Our target is a bacterial CoA-binding domain-containing protein, or possibly one domain of it. Proteins of this family typically have a Rossmann-like fold and bind coenzyme A.

Target sequence: MSQERVVIIGASDNPERYSHRALLLLRKHGHEVVPVHPKLAEIEGVPVVTDAGLVTGPVDTVTMYVGAAISSGLQEKIIAMKPKRVIFNPGAENAILEDALQKAGIACEEACTLVLLNTGQF

The binder is a small helical protein, a minibinder.

Starting design: DFILVRLLDEIGEAVKNEDEEAIEKLIEETEELLEKYRGIKSKKTARQMLKPMIFGLKKALKEIRKRNN

In silico complex, binder last:
């Protein structure tokens, strides 16, 4: 079954942002999307979770769109989600976090989610 | 950035259609653009996006060729 439940860290309601395009494209591919942002209520009709620590239920993929300064504070929240993988999009790389997640048994990938989707490699 | 968004859309269409010629041209275009942006500070984000585009296109072309023998 190729359908996933995907958490977007750094989701946006700005159509010019890559995380916004990723939300739309993930849904177009039939995935369930859980956008995370501290201040938004919804994005394109999808309810937003205001903190990564409030995400519940099974998570297949976490896709990171925030920089290292923000993501360094999310380690335990991401581990608690027990995702099958975490994707670090361009500009979101965090080598220290990647190492910690891998040691916790979570696969990590530096890739562009939009490219993965558009090339059938998601 | 208009050119990167256009490229993302064109990548999606070319791969969806398994259009090997279009994919090859997109690889060439993205590689040329990455080289054009070499060393330009204001293009750092664009370079960060172009690299995975090239990688994804090349991987997709390889997979399409395997399927089509």

The site combines helical target residues (Y18, R21, L114, N118, T119) with loop residues (P90, C112, Q121). It offers greasy surface, an aromatic ring, a positive charge and some polar groups. The binder meets it with two helices. On helix 1, V5 lies against R21, L8 against L114, and V15 against T119; L8 also makes a backbone hydrogen bond to N118. On helix 3, M49 covers Y18, P90 and C112, P52 touches C112, K59 lies along Q121, and the backbone of G56 hydrogen-bonds to Q121.

Every structure and every verdict on binding below is computed from predicted models; no one has measured any of it. Each design starts from the baseline, the best design so far, and replaces it only if it is predicted to be better.

## Design 1: L to A at position 8

The substitution is L to A at position 8, on helix 1. With A8 in place, the binder appears to underperform the baseline by a wide margin, so the starting design remains the baseline. L8 covers L114 and hydrogen-bonds to N118 through its backbone. With A8, the model no longer places this contact with confidence. Alanine has much less nonpolar surface than leucine, which probably leaves L114 poorly covered.

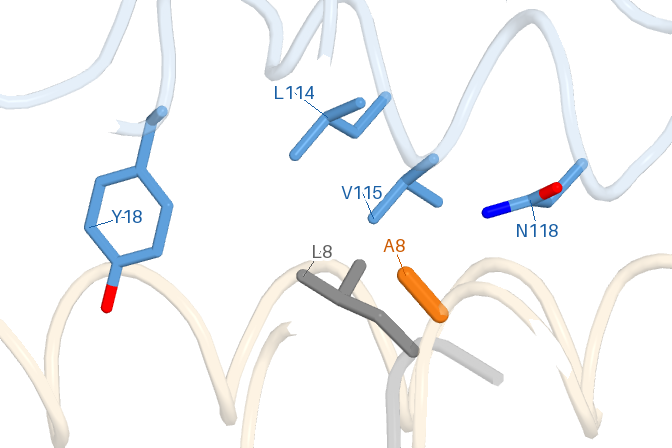
L to A at position 8, near Y18, L114, V115 and N118 of the target; the old side chain is gray, the new one orange and the target's residues blue. These views use one predicted model apiece and draw its polar contacts as dashes; the discussion ignores those that don't recur across predictions.

## Design 2: L to V at position 4 and T to H at position 45

Two substitutions come together: L to V at position 4, on helix 1, and T to H at position 45, on helix 3. Introducing the pair is predicted to raise the binder's affinity for the target, and the design becomes the new baseline. Position 4 only grazes Y18 before and after. T45 has no steady target contact, whereas H45 rests against Y18 and its side chain hydrogen-bonds to the backbone of P90. M53 also gains contact with V115. An aromatic, polar histidine plausibly suits a spot beside a tyrosine and an open backbone group, but the two changes are not separated.

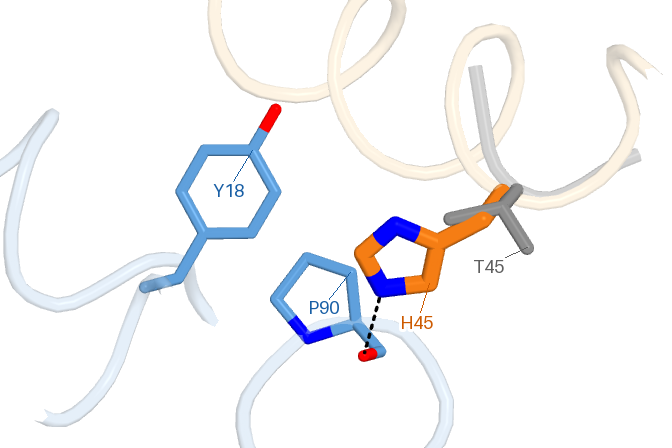
T to H at position 45, with Y18 and P90 of the target.

## Design 3: L to A at position 8 and A to S at position 60

L to A at position 8 returns, now with A to S at position 60, on helix 3. The annotation for this pair reads: probably a much worse binder. The baseline is unchanged. L8 now touches Y18 as well as L114 and keeps its backbone bond to N118, while A60 sits against T119. Neither new residue gets a confident placement. The loss of nonpolar surface at position 8 may again be responsible, since that substitution alone had a similar predicted effect earlier; the serine's share is unknown.

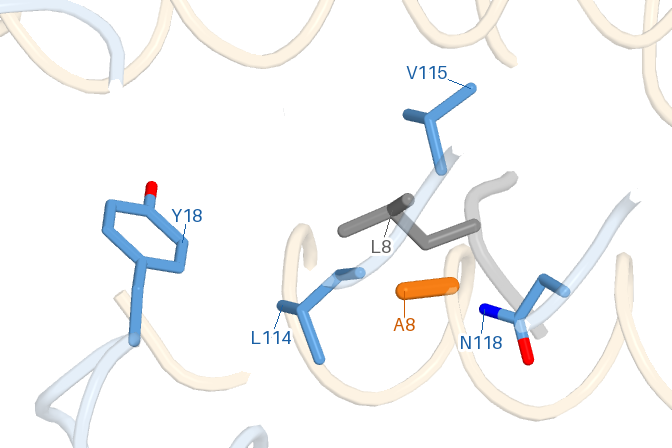
L to A at position 8, with Y18, L114, V115 and N118 of the target.

## Design 4: L to I at position 8 and I to R at position 11

Both substitutions are on helix 1: L to I at position 8 and I to R at position 11. Predicted binding by this variant trails that of the baseline by a wide margin, and the baseline stays. L8 has its contacts with Y18, L114 and N118; I11 lightly touches N118 and T119. In the variant, neither position is modelled with confidence. Arginine brings charge and bulk to a formerly nonpolar position, which may hurt, but the pair cannot tell us which change matters more.

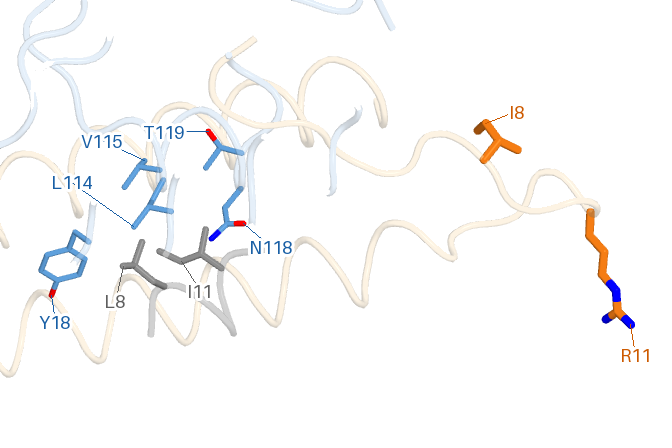
L to I at position 8 and I to R at position 11, the variant laid onto the earlier design's pose, with Y18, L114, V115, N118 and T119 of the target.

## Design 5: P to E at position 52

The substitution is P to E at position 52, on helix 3. With E52 in place, the binder is predicted to match the baseline, which is kept. P52 touches only C112. E52 reaches A111, C112 and V115, and its side chain hydrogen-bonds to the backbone of C112. Elsewhere, H45 shifts its packing from Y18 to P90, and the G56 backbone bond to Q121 disappears. The longer side chain's gains may be offset by these losses.

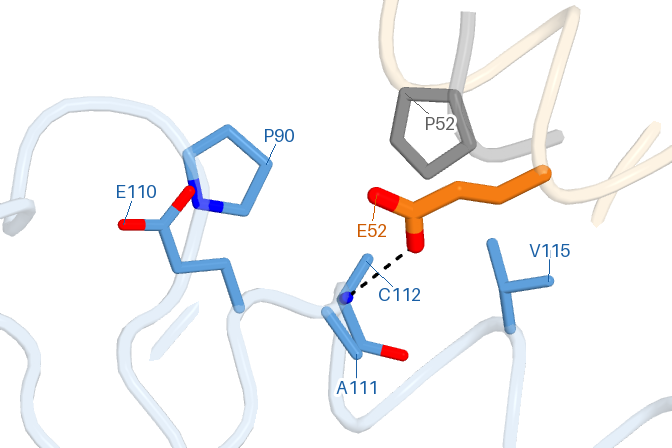
P to E at position 52, with P90, E110, A111, C112 and V115 of the target.

## Design 6: L to M at position 8 and M to E at position 49

L to M at position 8, on helix 1, is paired with M to E at position 49, on helix 3. Introducing both is predicted to lower the binder's affinity for the target greatly, and the baseline stands. M8 keeps L114 and the backbone bond to N118, exchanging Y18 for V115. M49 covers Y18, P90 and C112, but E49 keeps only Y18. A charged side chain is a poor match for that largely nonpolar patch, a likely contributor, though the pair is not separated.

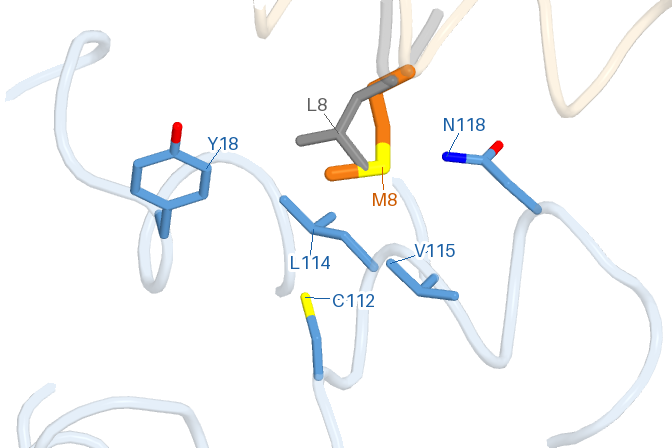
L to M at position 8, with Y18, C112, L114, V115 and N118 of the target.

## Design 7: L to V at position 57

The substitution is L to V at position 57, on helix 3. Annotation: probably a much worse binder, so the baseline does not move. Both L57 and V57 make only slight contact with T119, and L8 even gains contact with V115. The contacts do not explain so large a predicted drop.

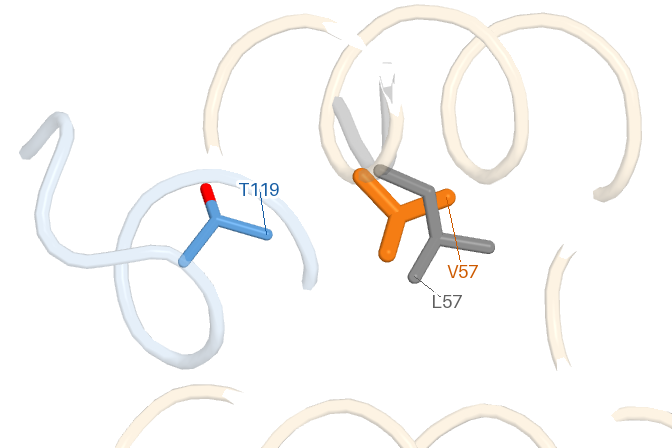
L to V at position 57, with T119 of the target.

## Design 8: V to Y at position 15

The substitution is V to Y at position 15, on helix 1. Predicted binding by this variant resembles that of the baseline, which is retained. V15 sits against T119; Y15 spreads over N118, T119 and G120. The larger aromatic ring touches more of the target, yet that brings no predicted gain. This position seems to tolerate size without rewarding it.

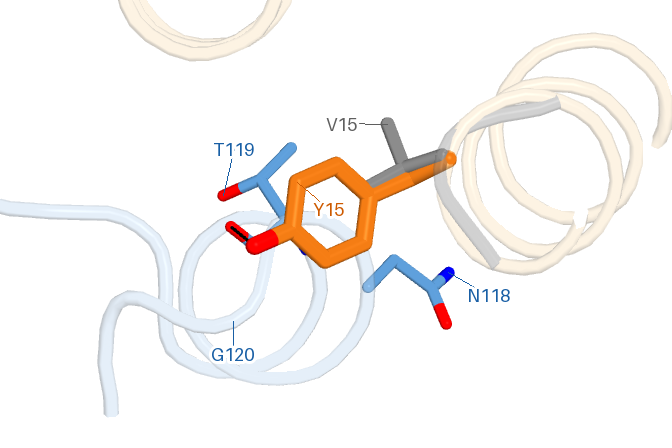
V to Y at position 15, with N118, T119 and G120 of the target.

## Design 9: V to I at position 5 and G to D at position 12

Both substitutions are on helix 1: V to I at position 5 and G to D at position 12. With them in place, the binder appears to underperform the baseline by a wide margin, and it is not carried forward. V5 lies against Y18 and R21, but I5 only grazes them. G12 grazes N118, while D12 presses against it. D9 gains a salt bridge with R21, which evidently does not rescue the prediction. The weakened contact at position 5 may contribute, but so may the new side chain at position 12.

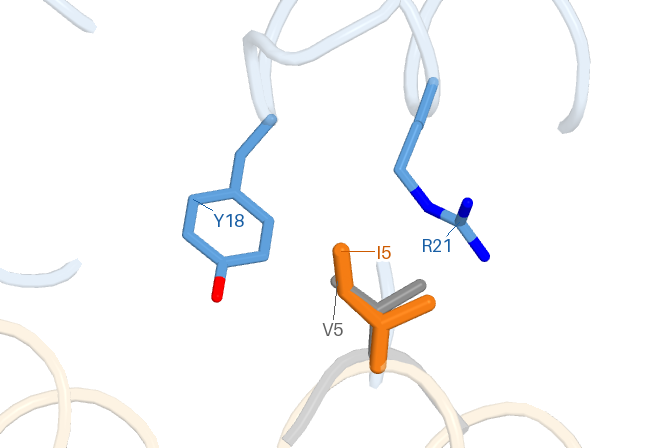
V to I at position 5, with Y18 and R21 of the target.

## Design 10: P to Y at position 52

The substitution is P to Y at position 52, on helix 3. Introducing Y52 is predicted to raise the binder's affinity for the target, and this design becomes the new baseline. P52 touches C112 alone. Y52 spreads across P90, E110, A111 and C112, and its side chain hydrogen-bonds to the backbone of E110. L8 also gains V115, while H45 and Q48 gain P90. A broad aromatic side chain with a polar hydroxyl probably suits this mixed surface.

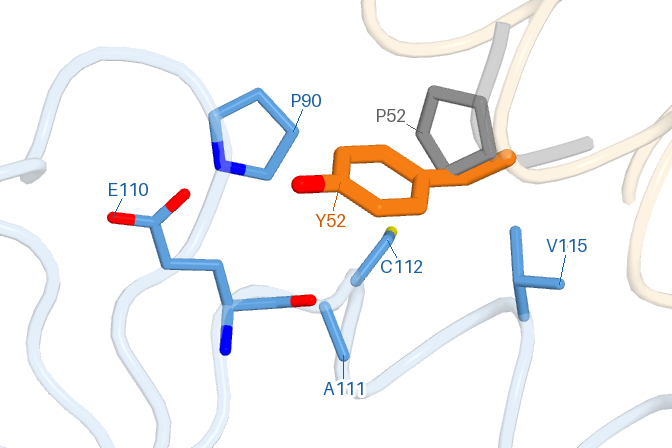
P to Y at position 52, with P90, E110, A111, C112 and V115 of the target.

## Design 11: D to E at position 9

The substitution is D to E at position 9, on helix 1. Annotation: probably a neutral change, and the baseline stays. D9 lightly touches N118; E9 lightly touches both R21 and N118. The negative charge is preserved, and neither residue makes a strong contact, which fits the small predicted effect.

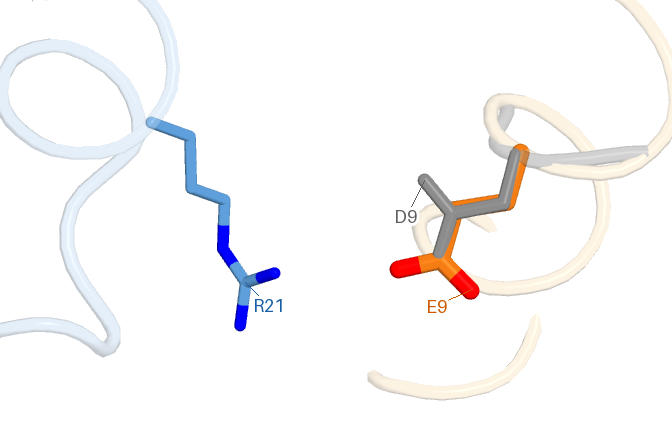
D to E at position 9, with R21 of the target.

## Design 12: L to K at position 8 and G to Y at position 12

Helix 1 takes L to K at position 8 and G to Y at position 12. Predicted binding by this variant trails that of the baseline by a wide margin, so the baseline remains. L8 now covers L114 and V115 and keeps its backbone bond to N118, while G12 grazes N118. Neither replacement is confidently placed. A positive charge facing nonpolar residues is a likely problem, and the bulky tyrosine may be another.

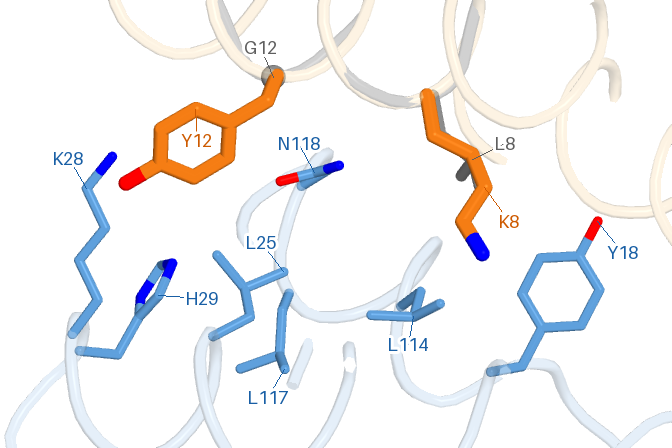
L to K at position 8 and G to Y at position 12, the variant laid onto the earlier design's pose, with Y18, L25, K28, H29, L114, L117 and N118 of the target.

## Design 13: L to Y at position 8

The substitution is L to Y at position 8, on helix 1. With Y8 in place, the binder appears to underperform the baseline by a wide margin, and it is set aside. Locally, Y8 looks rich in contacts: it covers L114, V115 and N118, keeps the backbone bond to N118, and adds side-chain hydrogen bonds to N118 and to the backbone of L114. But V5 loses Y18 and R21, and H45 loses its bond to the backbone of P90. The larger side chain probably disturbs the neighboring contacts.

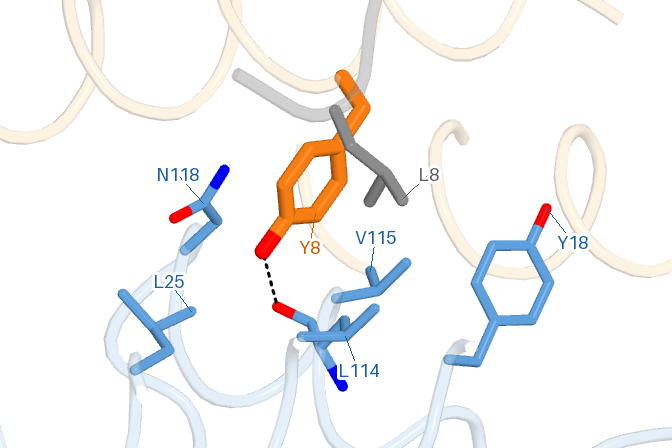
L to Y at position 8, with Y18, L25, L114, V115 and N118 of the target.

## Design 14: L to D at position 8 and Q to T at position 48

L to D at position 8, on helix 1, comes with Q to T at position 48, on helix 3. Introducing the pair is predicted to lower the binder's affinity for the target, and the baseline holds. D8 forms a salt bridge with R21 but gives up L114, V115 and the backbone bond to N118. T48 still touches P90, as Q48 does. One new charge pair probably does not repay the lost nonpolar contact.

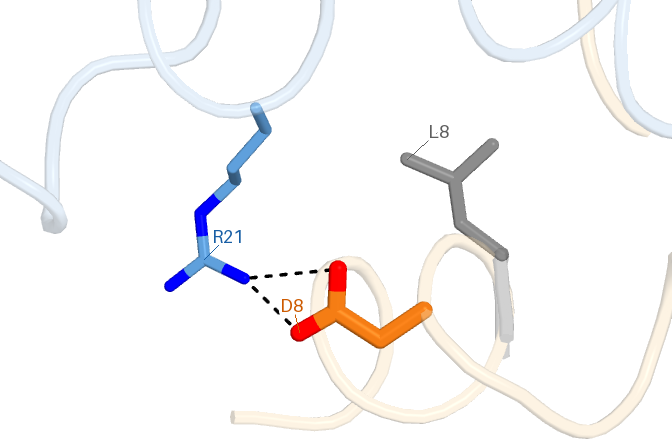
L to D at position 8, the old binder laid onto the new pose, with R21 of the target.

## Design 15: G to N at position 12

The substitution is G to N at position 12, on helix 1. Annotation: probably a worse binder, so the baseline is unchanged. G12 only grazes N118, whereas N12 presses against it, and I11 also gains N118. Meanwhile, V5 loses Y18. The added side chain may crowd a spot where glycine fits.

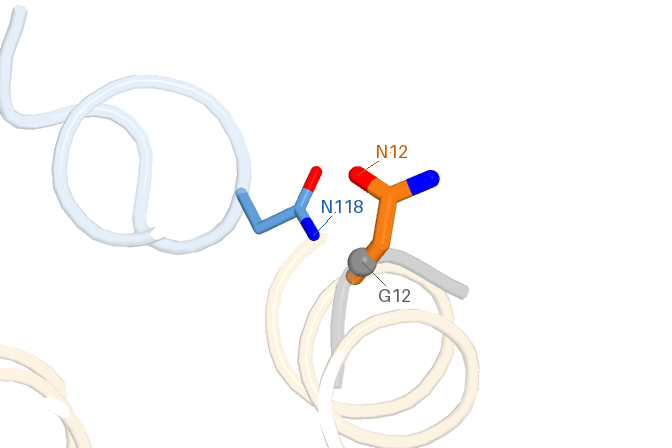
G to N at position 12, with N118 of the target.

## Design 16: D to E at position 1 and G to V at position 12

D to E at position 1, in the loop before helix 1, joins G to V at position 12. Predicted binding by this variant trails that of the baseline by a wide margin, and the baseline is kept. Position 1 grazes Y18 either way. V12 presses against N118, as does I11, but Q48 loses P90 and Y52 loses its bond to the backbone of E110. Crowding at position 12 is again a plausible reason, though the pair is not separated.

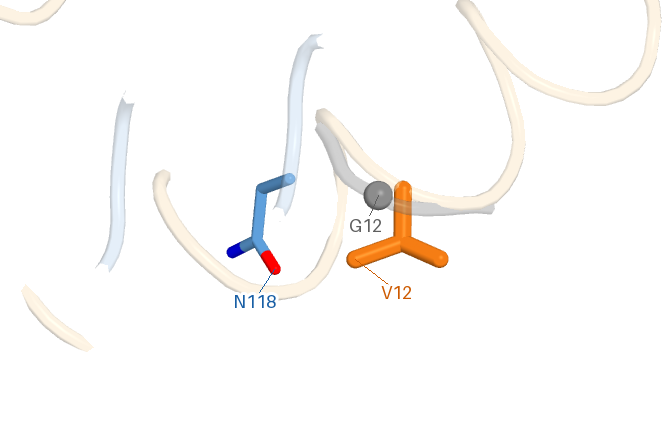
G to V at position 12, with N118 of the target.

## Design 17: Q to L at position 48

The substitution is Q to L at position 48, on helix 3. With L48 in place, the binder is predicted to match the baseline, which stays. Both residues rest against P90, although Y52 loses its bond to the backbone of E110. Contact with a proline probably needs no polar group here.

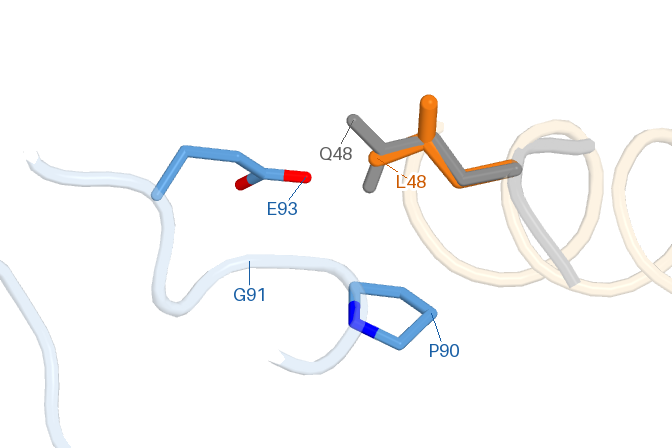
Q to L at position 48, with P90, G91 and E93 of the target.

## Design 18: K to R at position 59

The substitution is K to R at position 59, on helix 3. Introducing R59 is predicted to keep the binder's affinity for the target, and the baseline is retained. Both side chains lie against Q121. They are long and positively charged, so the swap changes little.

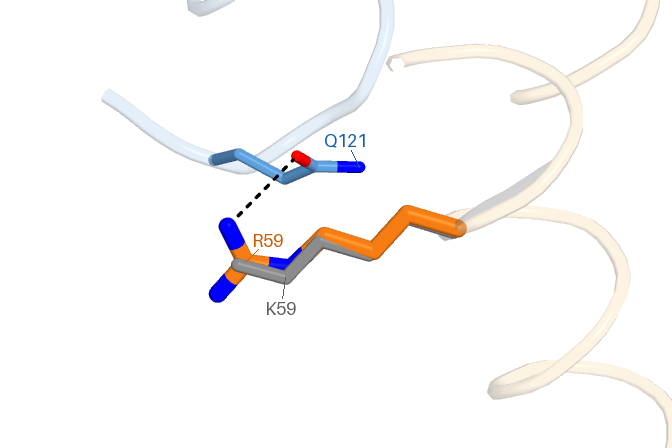
K to R at position 59, with Q121 of the target.

## Design 19: E to K at position 21 and Y to H at position 52

E to K at position 21, on helix 2, is combined with Y to H at position 52, on helix 3. Annotation: probably a neutral change, so the baseline is not replaced. Position 21 has no steady target contact before or after. H52 keeps A111 and C112 but loses P90, E110 and the hydrogen bond. Histidine is also aromatic, which may preserve enough of the contact.

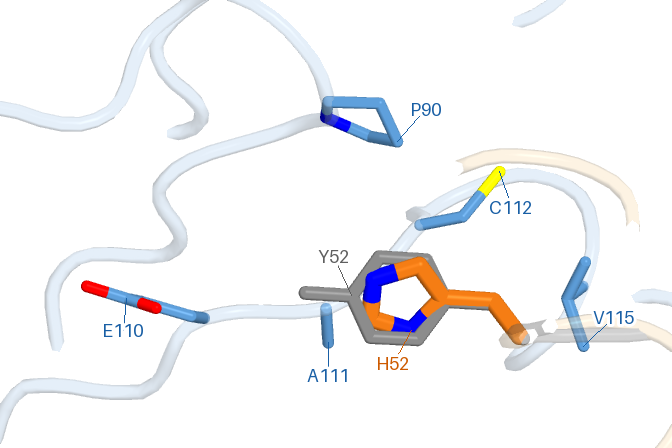
Y to H at position 52, with P90, E110, A111, C112 and V115 of the target.

## The final design

The best design overall is the baseline set by Y52, which also carries V4 and H45. It is predicted to bind far better than the starting design, and its interface is modelled with confidence.

Final design: DFIVVRLLDEIGEAVKNEDEEAIEKLIEETEELLEKYRGIKSKKHARQMLKYMIFGLKKALKEIRKRNN

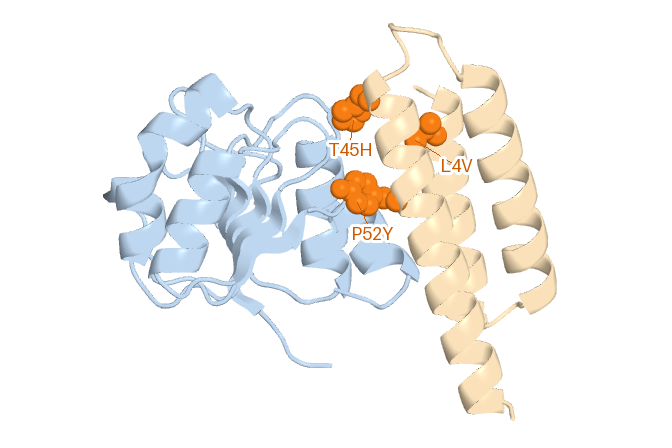
The whole final complex, with the target pale blue, the binder pale orange and the side chains that differ from the start shown as orange spheres.

## What this target wants from a binder

The predictions favor a nonpolar anchor on helix 1, above all leucine at position 8, against L114 and V115. Every replacement tried there is predicted to be worse; A and Y show this alone, while I, M, K and D came with other changes. Extra hydrogen bonds or a salt bridge did not compensate. Glycine is favored at position 12: N alone is predicted to be worse, and D, Y and V also fared badly in pairs. Valine at position 5 is the safer choice, although isoleucine was tried only alongside a change at position 12. Position 15 accepts V or Y.

On helix 3, an aromatic side chain at position 52 suits the surface around A111 and C112. Tyrosine is predicted to improve on proline, glutamate only to equal it, and histidine, tested with a second change, to hold level with tyrosine. The bond to the backbone of E110 looks dispensable. Histidine at position 45 is favored beside Y18 and P90, with the caveat that it arrived together with V4. Position 49 should probably stay nonpolar, though its one test was paired. Position 48 needs only contact with P90, and position 59 takes a long, positively charged side chain beside Q121. Leucine is worth keeping at position 57, for reasons the contacts do not reveal.

The habits to avoid are trimming, enlarging or charging the anchor at position 8, filling the glycine position, and judging a substitution by its new contacts alone. Several designs gained local contacts and were still predicted to bind less well.